The target is ribonuclease VapC from Thermodesulfobacteriota.

Target sequence: MGYMLDTNTCINLIKHRPASIQKKLSSIAVGEVAVSSMVAAELWYGVANSRKKKENQEALEDFFHHVDVLHWPKEAARLYGEIRTELKRNGTPIGAMDLLIAVHGMFLNTILVTDNEKEFAQVPGLKIENWVNR

Starting nanobody, numbered sequentially along its chain: QVQLQESGGGLVQAGGSLRLSCAVSGSISNITAMDWYRQAPGKQRELVASLIGNGYTLYADSVKGRFTITRDNAKNTVYLQMNSLKPEDTAVYYCHALYLVSRRESELRYYWGQGTQVTVSS

A model of the two together, with the target as the first chain:
Amino acid sequence: MGYMLDTNTCINLIKHRPASIQKKLSSIAVGEVAVSSMVAAELWYGVANSRKKKENQEALEDFFHHVDVLHWPKEAARLYGEIRTELKRNGTPIGAMDLLIAVHGMFLNTILVTDNEKEFAQVPGLKIENWVNR
Amino acid sequence: QVQLQESGGGLVQAGGSLRLSCAVSGSISNITAMDWYRQAPGKQRELVASLIGNGYTLYADSVKGRFTITRDNAKNTVYLQMNSLKPEDTAVYYCHALYLVSRRESELRYYWGQGTQVTVSS
Repeated sequence: MGYMLDTNTCINLIKHRPASIQKKLSSIAVGEVAVSSMVAAELWYGVANSRKKKENQEALEDFFHHVDVLHWPKEAARLYGEIRTELKRNGTPIGAMDLLIAVHGMFLNTILVTDNEKEFAQVPGLKIENWVNR
Repeated sequence: QVQLQESGGGLVQAGGSLRLSCAVSGSISNITAMDWYRQAPGKQRELVASLIGNGYTLYADSVKGRFTITRDNAKNTVYLQMNSLKPEDTAVYYCHALYLVSRRESELRYYWGQGTQVTVSS
């Protein structure tokens, strides 16, 4: 249906602008690419923690003109709890922030775009693409 | 408008099976979660099963291993297969949907069916 980007994919878009990601983005209809508010929080942390705050703020604000930032829906909270418990039971936990991002994408029936395929592949039912590899 | 209509309830003996259907009058692809709830007389309504997002399922402990929620996109229908039924499963069963009205606005709406009676005799 649509795509949701993880934090590292957004950073690559903003800072490195790799041709593979730009090519993929140009093939996708307007309004089909989004980020979670959790990703937005991580990106703003990156700005606040950076040495070039003004430059990085301007780049981030420009990026947000091109993707939708979606509220993390409270209705996804039960899914988060269930998947976290399942991952613990399987001995394959992932970071809490990464799981919030993944659950948001699952709840909305989207494809998560990430270059951390090994970690996110552990999430049951999550659809993943990696745009950095081509 | 989305409408949900349950069917398939009835009387069954303990150990028997029933399959409930929930027909959706809108696009089923816009539903982010489809739930079955039940309410026994004098009790609060309780969640029985959910089908969330791209197909993640969860179940109440009391029905795990006996009930299965599934989705048929071609028929715009969600099913609850109920096996090994017990008298404690006697209730009105309700279909419930979270419908994504606008992804950009993060707008969700809730819809309830009218319910279907399931009675399990001992």

Every structure here is a computed model of binder and target together, and every binding outcome is a prediction rather than a measurement.

## Step 1: Positions 56 and 58

Would p.Tyr56Phe/p.Leu58Gly, in the binder's CDR2 loop, tighten or loosen the grip on the target? It is predicted to loosen it, so the starting design remains the current lead. Binder Tyr56 lies against target Leu79, Ile83, Met106 and Pro124 and hydrogen-bonds to Glu86. Phenylalanine lacks the hydroxyl for that bond and touches only target Leu79 and Glu82. Glycine, with no side chain, gives up leucine's contacts with target Arg78 and Glu82. Either loss could matter.

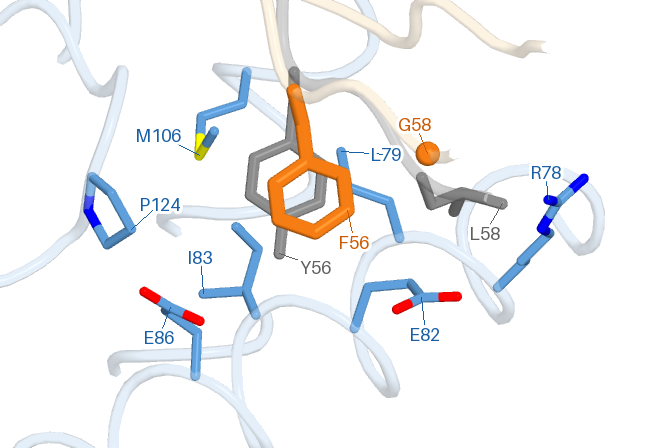
The p.Tyr56Phe/p.Leu58Gly sites with target Arg78, Leu79, Glu82 and Glu86, showing old side chains in gray, new ones in orange and target residues in blue. Each close-up shows one of several predicted models, with close polar atoms joined by dashes; only those that persist from model to model count as bonds in the text.

## Step 2: All three loops

Is there any binding penalty from p.Thr32Ala/p.Tyr56Ile/p.Leu58Glu/p.Arg104Lys? Yes, a large predicted one. The variant cannot be placed reliably, so only the old contacts offer clues. Isoleucine cannot keep tyrosine's bond to target Glu86, and binder Glu58 would bring a negative charge near target Glu82.

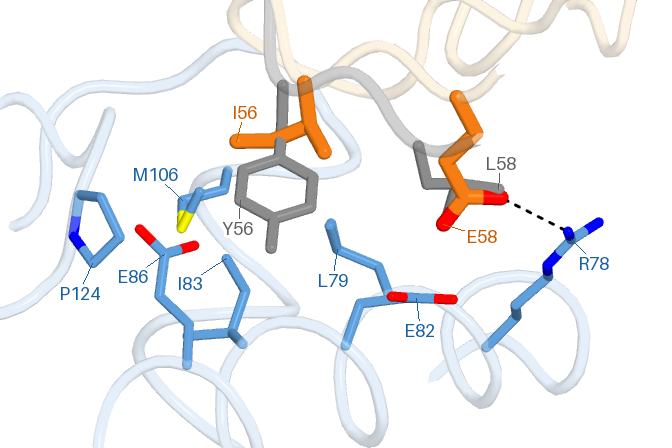
The p.Tyr56Ile/p.Leu58Glu sites with target Arg78, Glu82 and Glu86.

## Step 3: Positions 53 and 103

Is p.Gly53Ala/p.Arg103Phe neutral as far as binding goes? No, it is predicted to be beneficial, and both replacements enter the current lead. In CDR3, binder Arg103 hydrogen-bonds to the backbone of target Gly31 and Glu32. Phenylalanine trades those bonds for broad contact with target Gly2, Glu32, Ala34, Leu70, Leu108 and Thr110, a partly nonpolar patch that plausibly suits a ring. Binder Ala53 also settles against target Asn109, which glycine only grazes, so the credit cannot be assigned.

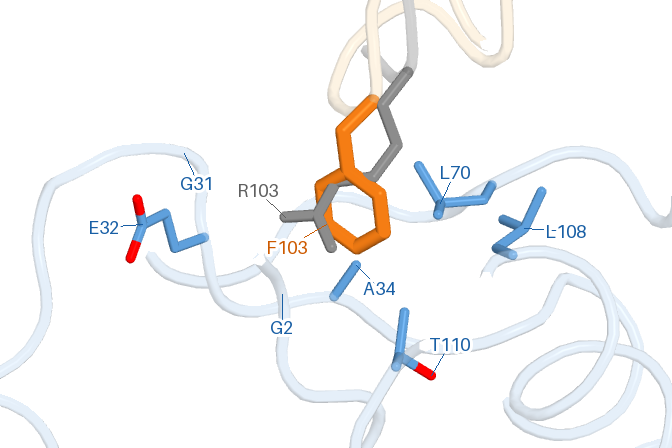
The p.Arg103Phe site with target Glu32, Ala34, Leu70 and Leu108.

## Step 4: Two tyrosines in CDR3

Which direction does binding move with p.Arg104Tyr/p.Leu108Tyr? Sharply downward in the prediction, with no trustworthy model of the complex. Binder Arg104 forms a salt bridge with target Asp68 that uncharged tyrosine cannot reproduce. Binder Leu108 only brushes the target, and a larger ring may not fit there.

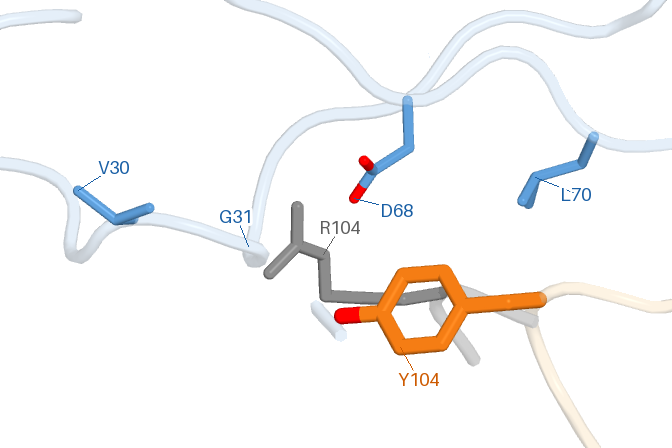
The p.Arg104Tyr site with target Gly31, Asp68 and Leu70.

## Step 5: Positions 53, 98, 103 and 108

Would p.Ala53Gly/p.Leu98Phe/p.Phe103Asp/p.Leu108Ala tighten or loosen the grip? The modelled grip loosens greatly, and the binder's placement becomes uncertain. Aspartate would put a charge where binder Phe103 meets target Leu70 and Leu108, probably a poor trade because burying a charge costs energy. The other three replacements may add to the loss.

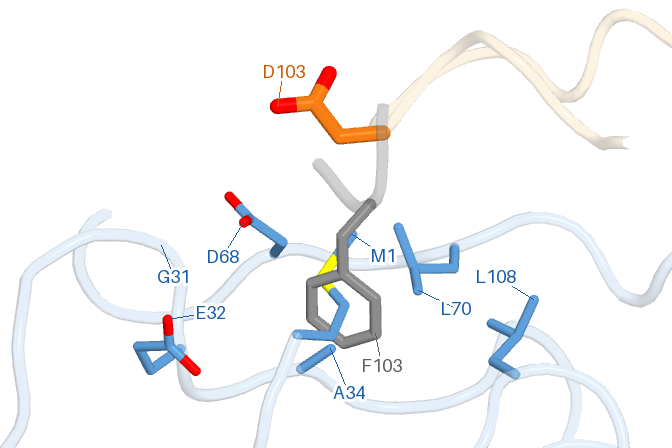
The p.Phe103Asp site with target Glu32, Asp68, Leu70 and Leu108.

## Step 6: Positions 32, 54, 98 and 103

Does p.Thr32Gln/p.Asn54Ser/p.Leu98Tyr/p.Phe103Tyr carry a binding penalty? Yes, a heavy one is predicted. In the current lead, binder Leu98 rests against target Glu75 and Phe107, and tyrosine might crowd that spot. Without a dependable structure for the variant, the cause stays open.

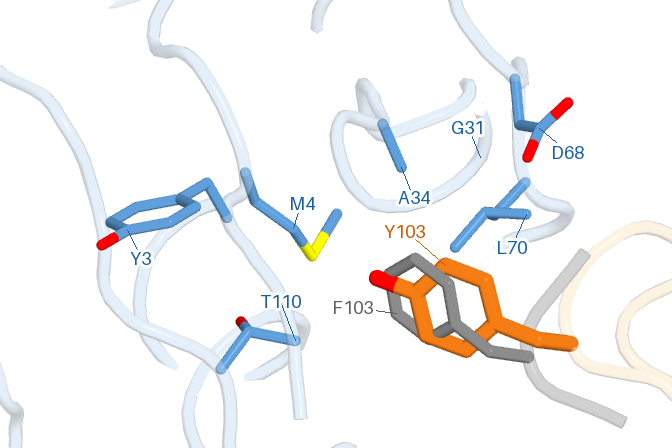
The p.Phe103Tyr site with target Ala34, Asp68, Leu70 and Thr110.

## Step 7: Exchanging aromatic rings

Is p.Phe103Tyr/p.Tyr110Phe a neutral change? No, it is strongly detrimental to computed binding. With an added hydroxyl, the binder's ring at 103 keeps only target Leu70 and Leu108 as partners. With its hydroxyl removed, the ring at 110 loses both its hydrogen bond and its steady contact with target Glu75. Binder Ile52 also slips off target Phe107, suggesting a disturbance beyond the replaced sites.

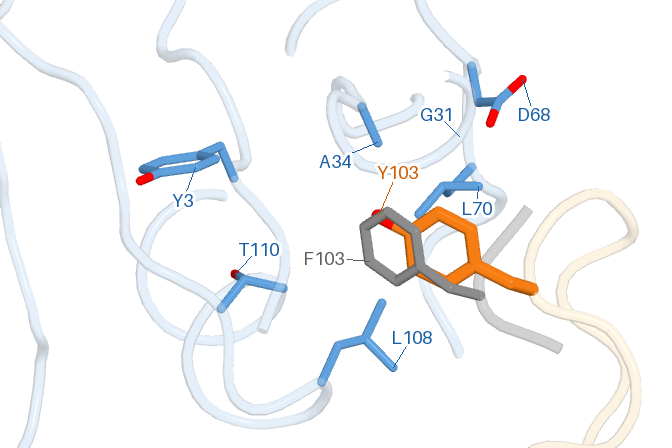
The p.Phe103Tyr site with target Ala34, Leu70, Leu108 and Thr110.

## Step 8: Positions 52, 54, 103 and 106

Which way does binding move with p.Ile52Tyr/p.Asn54Ser/p.Phe103Tyr/p.Ser106Val? Nowhere much: the prediction stays about flat, and the current lead stands. Binder Ser54 lacks asparagine's bond to the backbone of target Gly125, and binder Tyr103 covers less of its patch. Binder Val106 exchanges a hydrogen bond to target His71 for packing against His71 and Pro73, while binder Tyr52 keeps isoleucine's partners. Gains and losses may cancel, and tyrosine at 103 is evidently tolerable in some combinations.

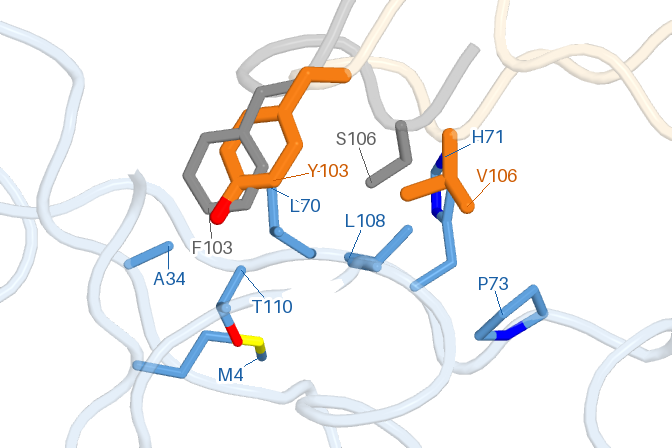
The p.Phe103Tyr/p.Ser106Val sites with target Leu70, His71, Pro73 and Leu108.

## Step 9: Positions 52, 54, 56 and 103

Would p.Ile52Pro/p.Asn54Lys/p.Tyr56Phe/p.Phe103Pro tighten or loosen the hold? It is expected to loosen it severely, and no reliable complex emerges. The binder loses both the hydroxyl that reaches target Glu86 and the ring that covers target Leu70. Proline restricts the backbone, so two loops may also change shape.

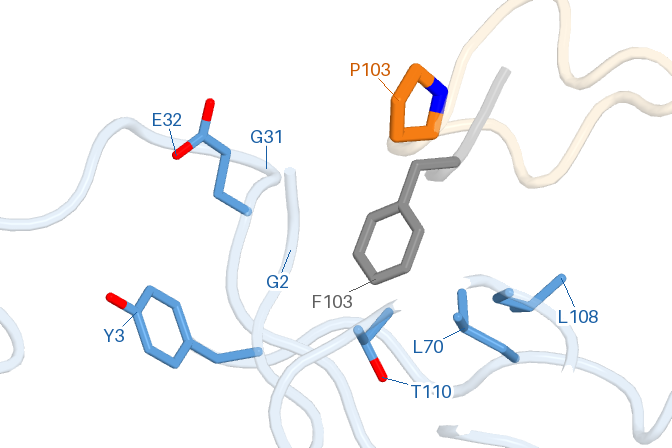
The p.Phe103Pro site, with the variant laid onto the earlier design's pose, beside target Glu32, Leu70 and Leu108.

## Step 10: Position 32

Is there any binding penalty from p.Thr32Val? None; it is a predicted bonus, and valine joins the current lead. Binder Thr32, in CDR1, only skims target Phe107 and Leu108, whereas valine nestles against both. The two side chains have nearly the same shape, but valine has a methyl in place of the hydroxyl. This lone replacement earns the credit, probably by matching a nonpolar surface better.

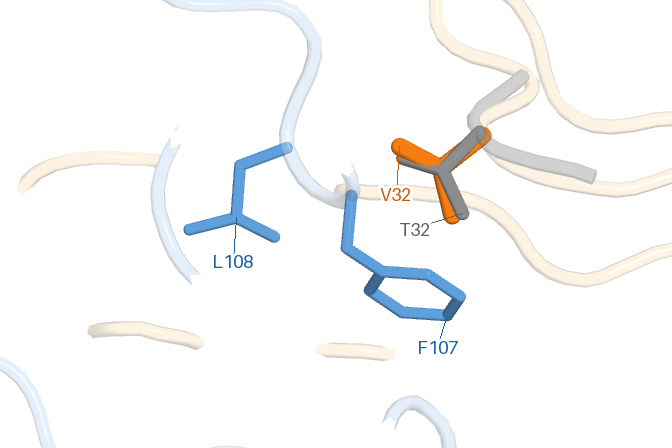
The p.Thr32Val site with target Phe107 and Leu108.

## Step 11: Positions 52 and 101

Is p.Ile52Tyr/p.Val101Leu neutral for binding? Yes, about neutral in the prediction, and the pair is not kept. Binder position 52 touches target Leu79 and Phe107 with either side chain, and position 101 has no lasting contact either way. The extra bulk finds no new partners, and contacts elsewhere are both gained and lost.

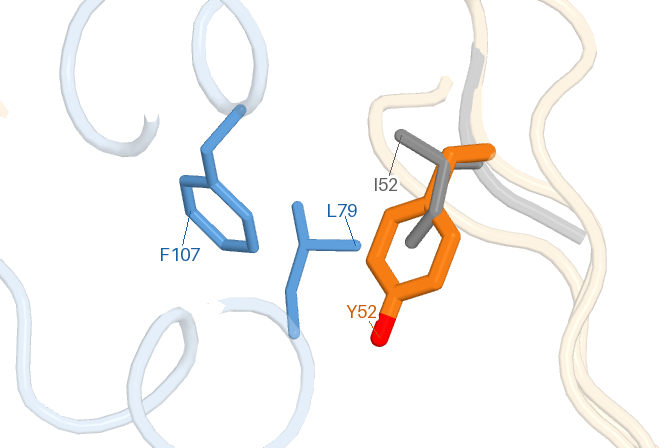
The p.Ile52Tyr site with target Leu79 and Phe107.

## Step 12: Positions 56, 104, 106 and 108

Where does binding go with p.Tyr56Leu/p.Arg104Thr/p.Ser106Asn/p.Leu108Met? Steeply downward, as computed, with the new contacts unresolved. In the current lead, binder Tyr56, Arg104 and Ser106 make polar links to target Glu86, Asp68 and His71, respectively. Leucine cannot make the first, and threonine cannot form a salt bridge, which may explain much of the drop.

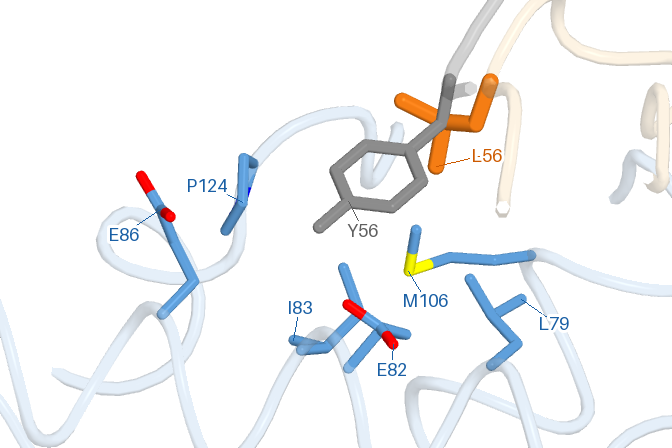
The p.Tyr56Leu site with target Leu79, Ile83, Glu86 and Met106.

## Step 13: Positions 52, 98, 105 and 106

Would p.Ile52Tyr/p.Leu98Ile/p.Glu105Thr/p.Ser106Val tighten or loosen the grip? It is predicted to tighten it, and all four replacements carry forward. Binder Val106 keeps a backbone hydrogen bond to target His71 and extends its contacts to target Pro73 and Leu108, nonpolar partners that should suit valine. Binder Thr105 adds a backbone bond to the same histidine, which glutamate hardly reaches. Binder Tyr52 retains target Leu79 and Phe107, while binder Ile98 keeps target Glu75 but loses Phe107. The fit around the histidine is a plausible source of the gain, though no variant isolates it.

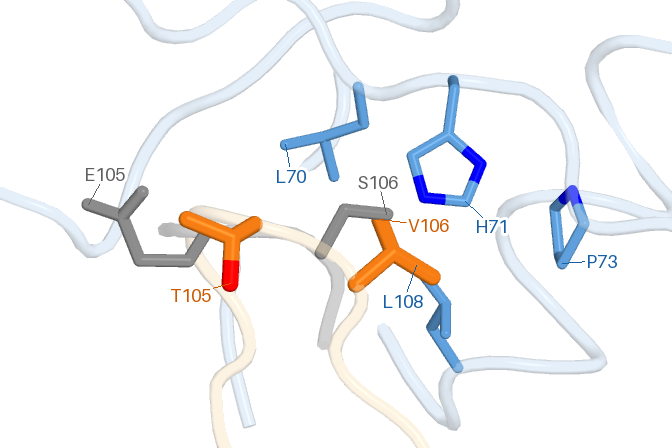
The p.Glu105Thr/p.Ser106Val sites with target Leu70, His71, Pro73 and Leu108.

## Step 14: Positions 54, 58, 102 and 110

Does binding pay a penalty for p.Asn54Pro/p.Leu58Ile/p.Ser102Asn/p.Tyr110Glu? No, the prediction is a bonus, and this variant becomes the current lead. Binder Pro54 leans on target Met106 in place of asparagine's bond to target Gly125. Binder Ile58 keeps target Glu82 but loses Arg78, and binder position 102 still has no steady partner. Binder Glu110 gives up a hydrogen bond to target Glu75 and puts a like charge beside it, which would normally repel. These contacts do not readily explain the gain.

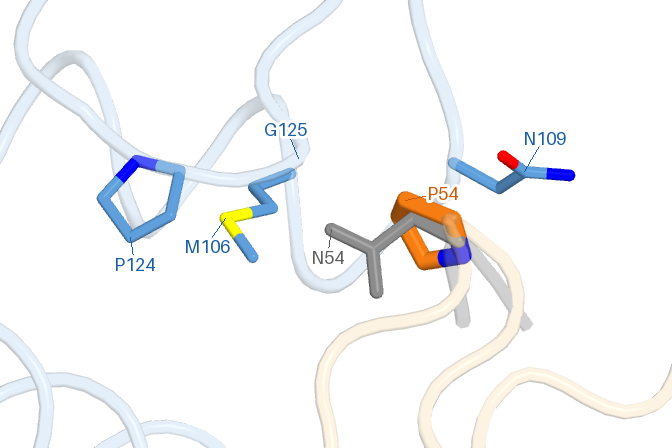
The p.Asn54Pro site with target Met106, Asn109, Pro124 and Gly125.

## Step 15: Positions 32, 54, 100 and 110

Is p.Val32Ile/p.Pro54Ala/p.Leu100Tyr/p.Glu110Asp a neutral change? No, it is detrimental to predicted binding. Binder Val32 and Leu100 both touch target Leu108, and neither replacement preserves that contact, perhaps because the larger side chains fit less well. Binder Ala54 still meets target Met106. Binder Asp110 no longer sits close to target Glu75, but any relief from repulsion does not rescue the set.

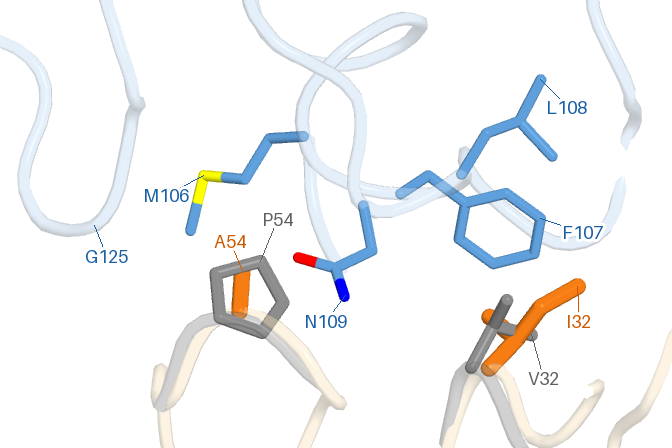
The p.Val32Ile/p.Pro54Ala sites with target Met106, Phe107 and Leu108.

## Step 16: Four nonpolar replacements

Which direction does binding take with p.Val32Leu/p.Tyr56Leu/p.Ile58Leu/p.Leu108Phe? Far downward, according to the prediction. Binder Leu56 touches only target Ile83, losing the Glu86 bond and the rest of tyrosine's contacts. The leucines at binder positions 32 and 58 keep the previous partners, and binder Phe108 even adds target Pro73 and Leu108. Position 56 is thus the likeliest cause, although binder Lys64 also comes near the similarly charged target Arg89.

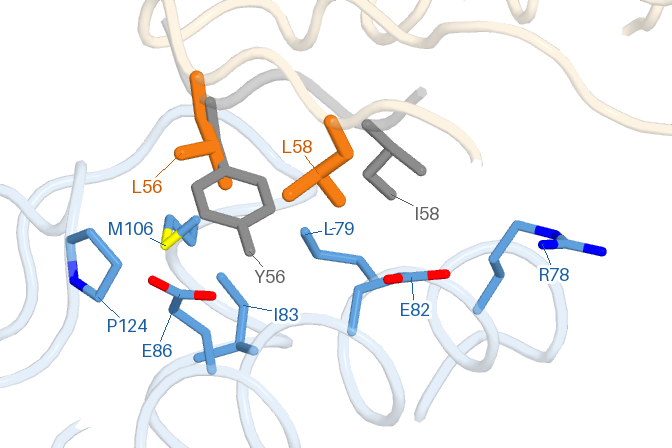
The p.Tyr56Leu/p.Ile58Leu sites with target Leu79, Glu82, Ile83 and Glu86.

## Step 17: Position 56

Would p.Tyr56Gln tighten or loosen the grip? The modelled grip loosens, and tyrosine stays. Glutamine still touches target Met106 and Pro124 and hydrogen-bonds to the latter's backbone, but it loses Leu79, Ile83 and Glu86 on the target's helix. A new hydrogen bond apparently cannot make up for a ring that spans the site and positions a hydroxyl at its edge.

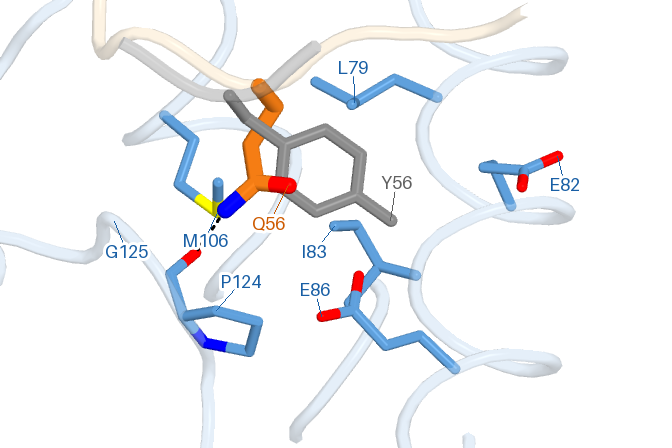
The p.Tyr56Gln site with target Leu79, Ile83, Glu86, Met106 and Pro124.

## What the predictions favor

The best design comes from step 14 and is predicted to bind far better than the start, with a confidently modelled interface. It combines the replacements from steps 3, 10, 13 and 14.

Final sequence: QVQLQESGGGLVQAGGSLRLSCAVSGSISNIVAMDWYRQAPGKQRELVASLYAPGYTIYADSVKGRFTITRDNAKNTVYLQMNSLKPEDTAVYYCHAIYLVNFRTVELREYWGQGTQVTVSS

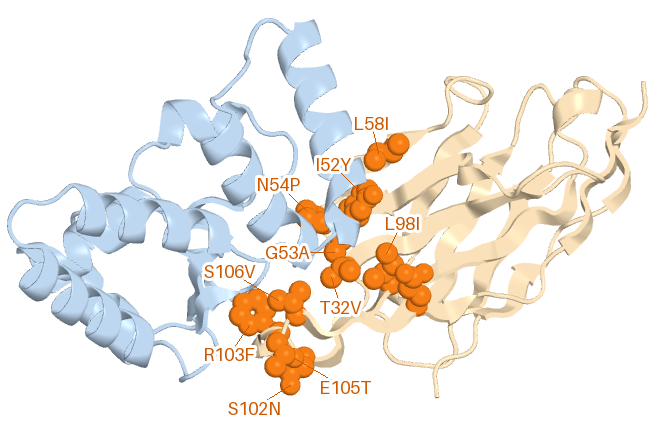
The whole final complex, with the target pale blue, the binder pale orange and side chains that differ from the start as orange spheres.

The predictions favor nonpolar contact supported by a few polar links. Binder position 56 wants tyrosine, with its ring against target Leu79, Ile83, Met106 and Pro124 and its hydroxyl at Glu86. Binder position 32 prefers valine to threonine against target Phe107 and Leu108, a surface that binder Tyr52, Leu100 and Leu108 help cover.

With less certainty, since the replacements come in groups, the predictions favor binder Phe103 over the patch around target Leu70 and a positive Arg104 opposite target Asp68. They also favor binder Thr105 and Val106 along target His71, supplying a backbone bond and compact nonpolar contact.

They argue against replacing binder Tyr56, since every variant that does so fares worse. Aspartate or proline at binder position 103, aromatic rings at 98 and loss of arginine at 104 are also best avoided, as each appears only in combinations with much weaker predicted binding.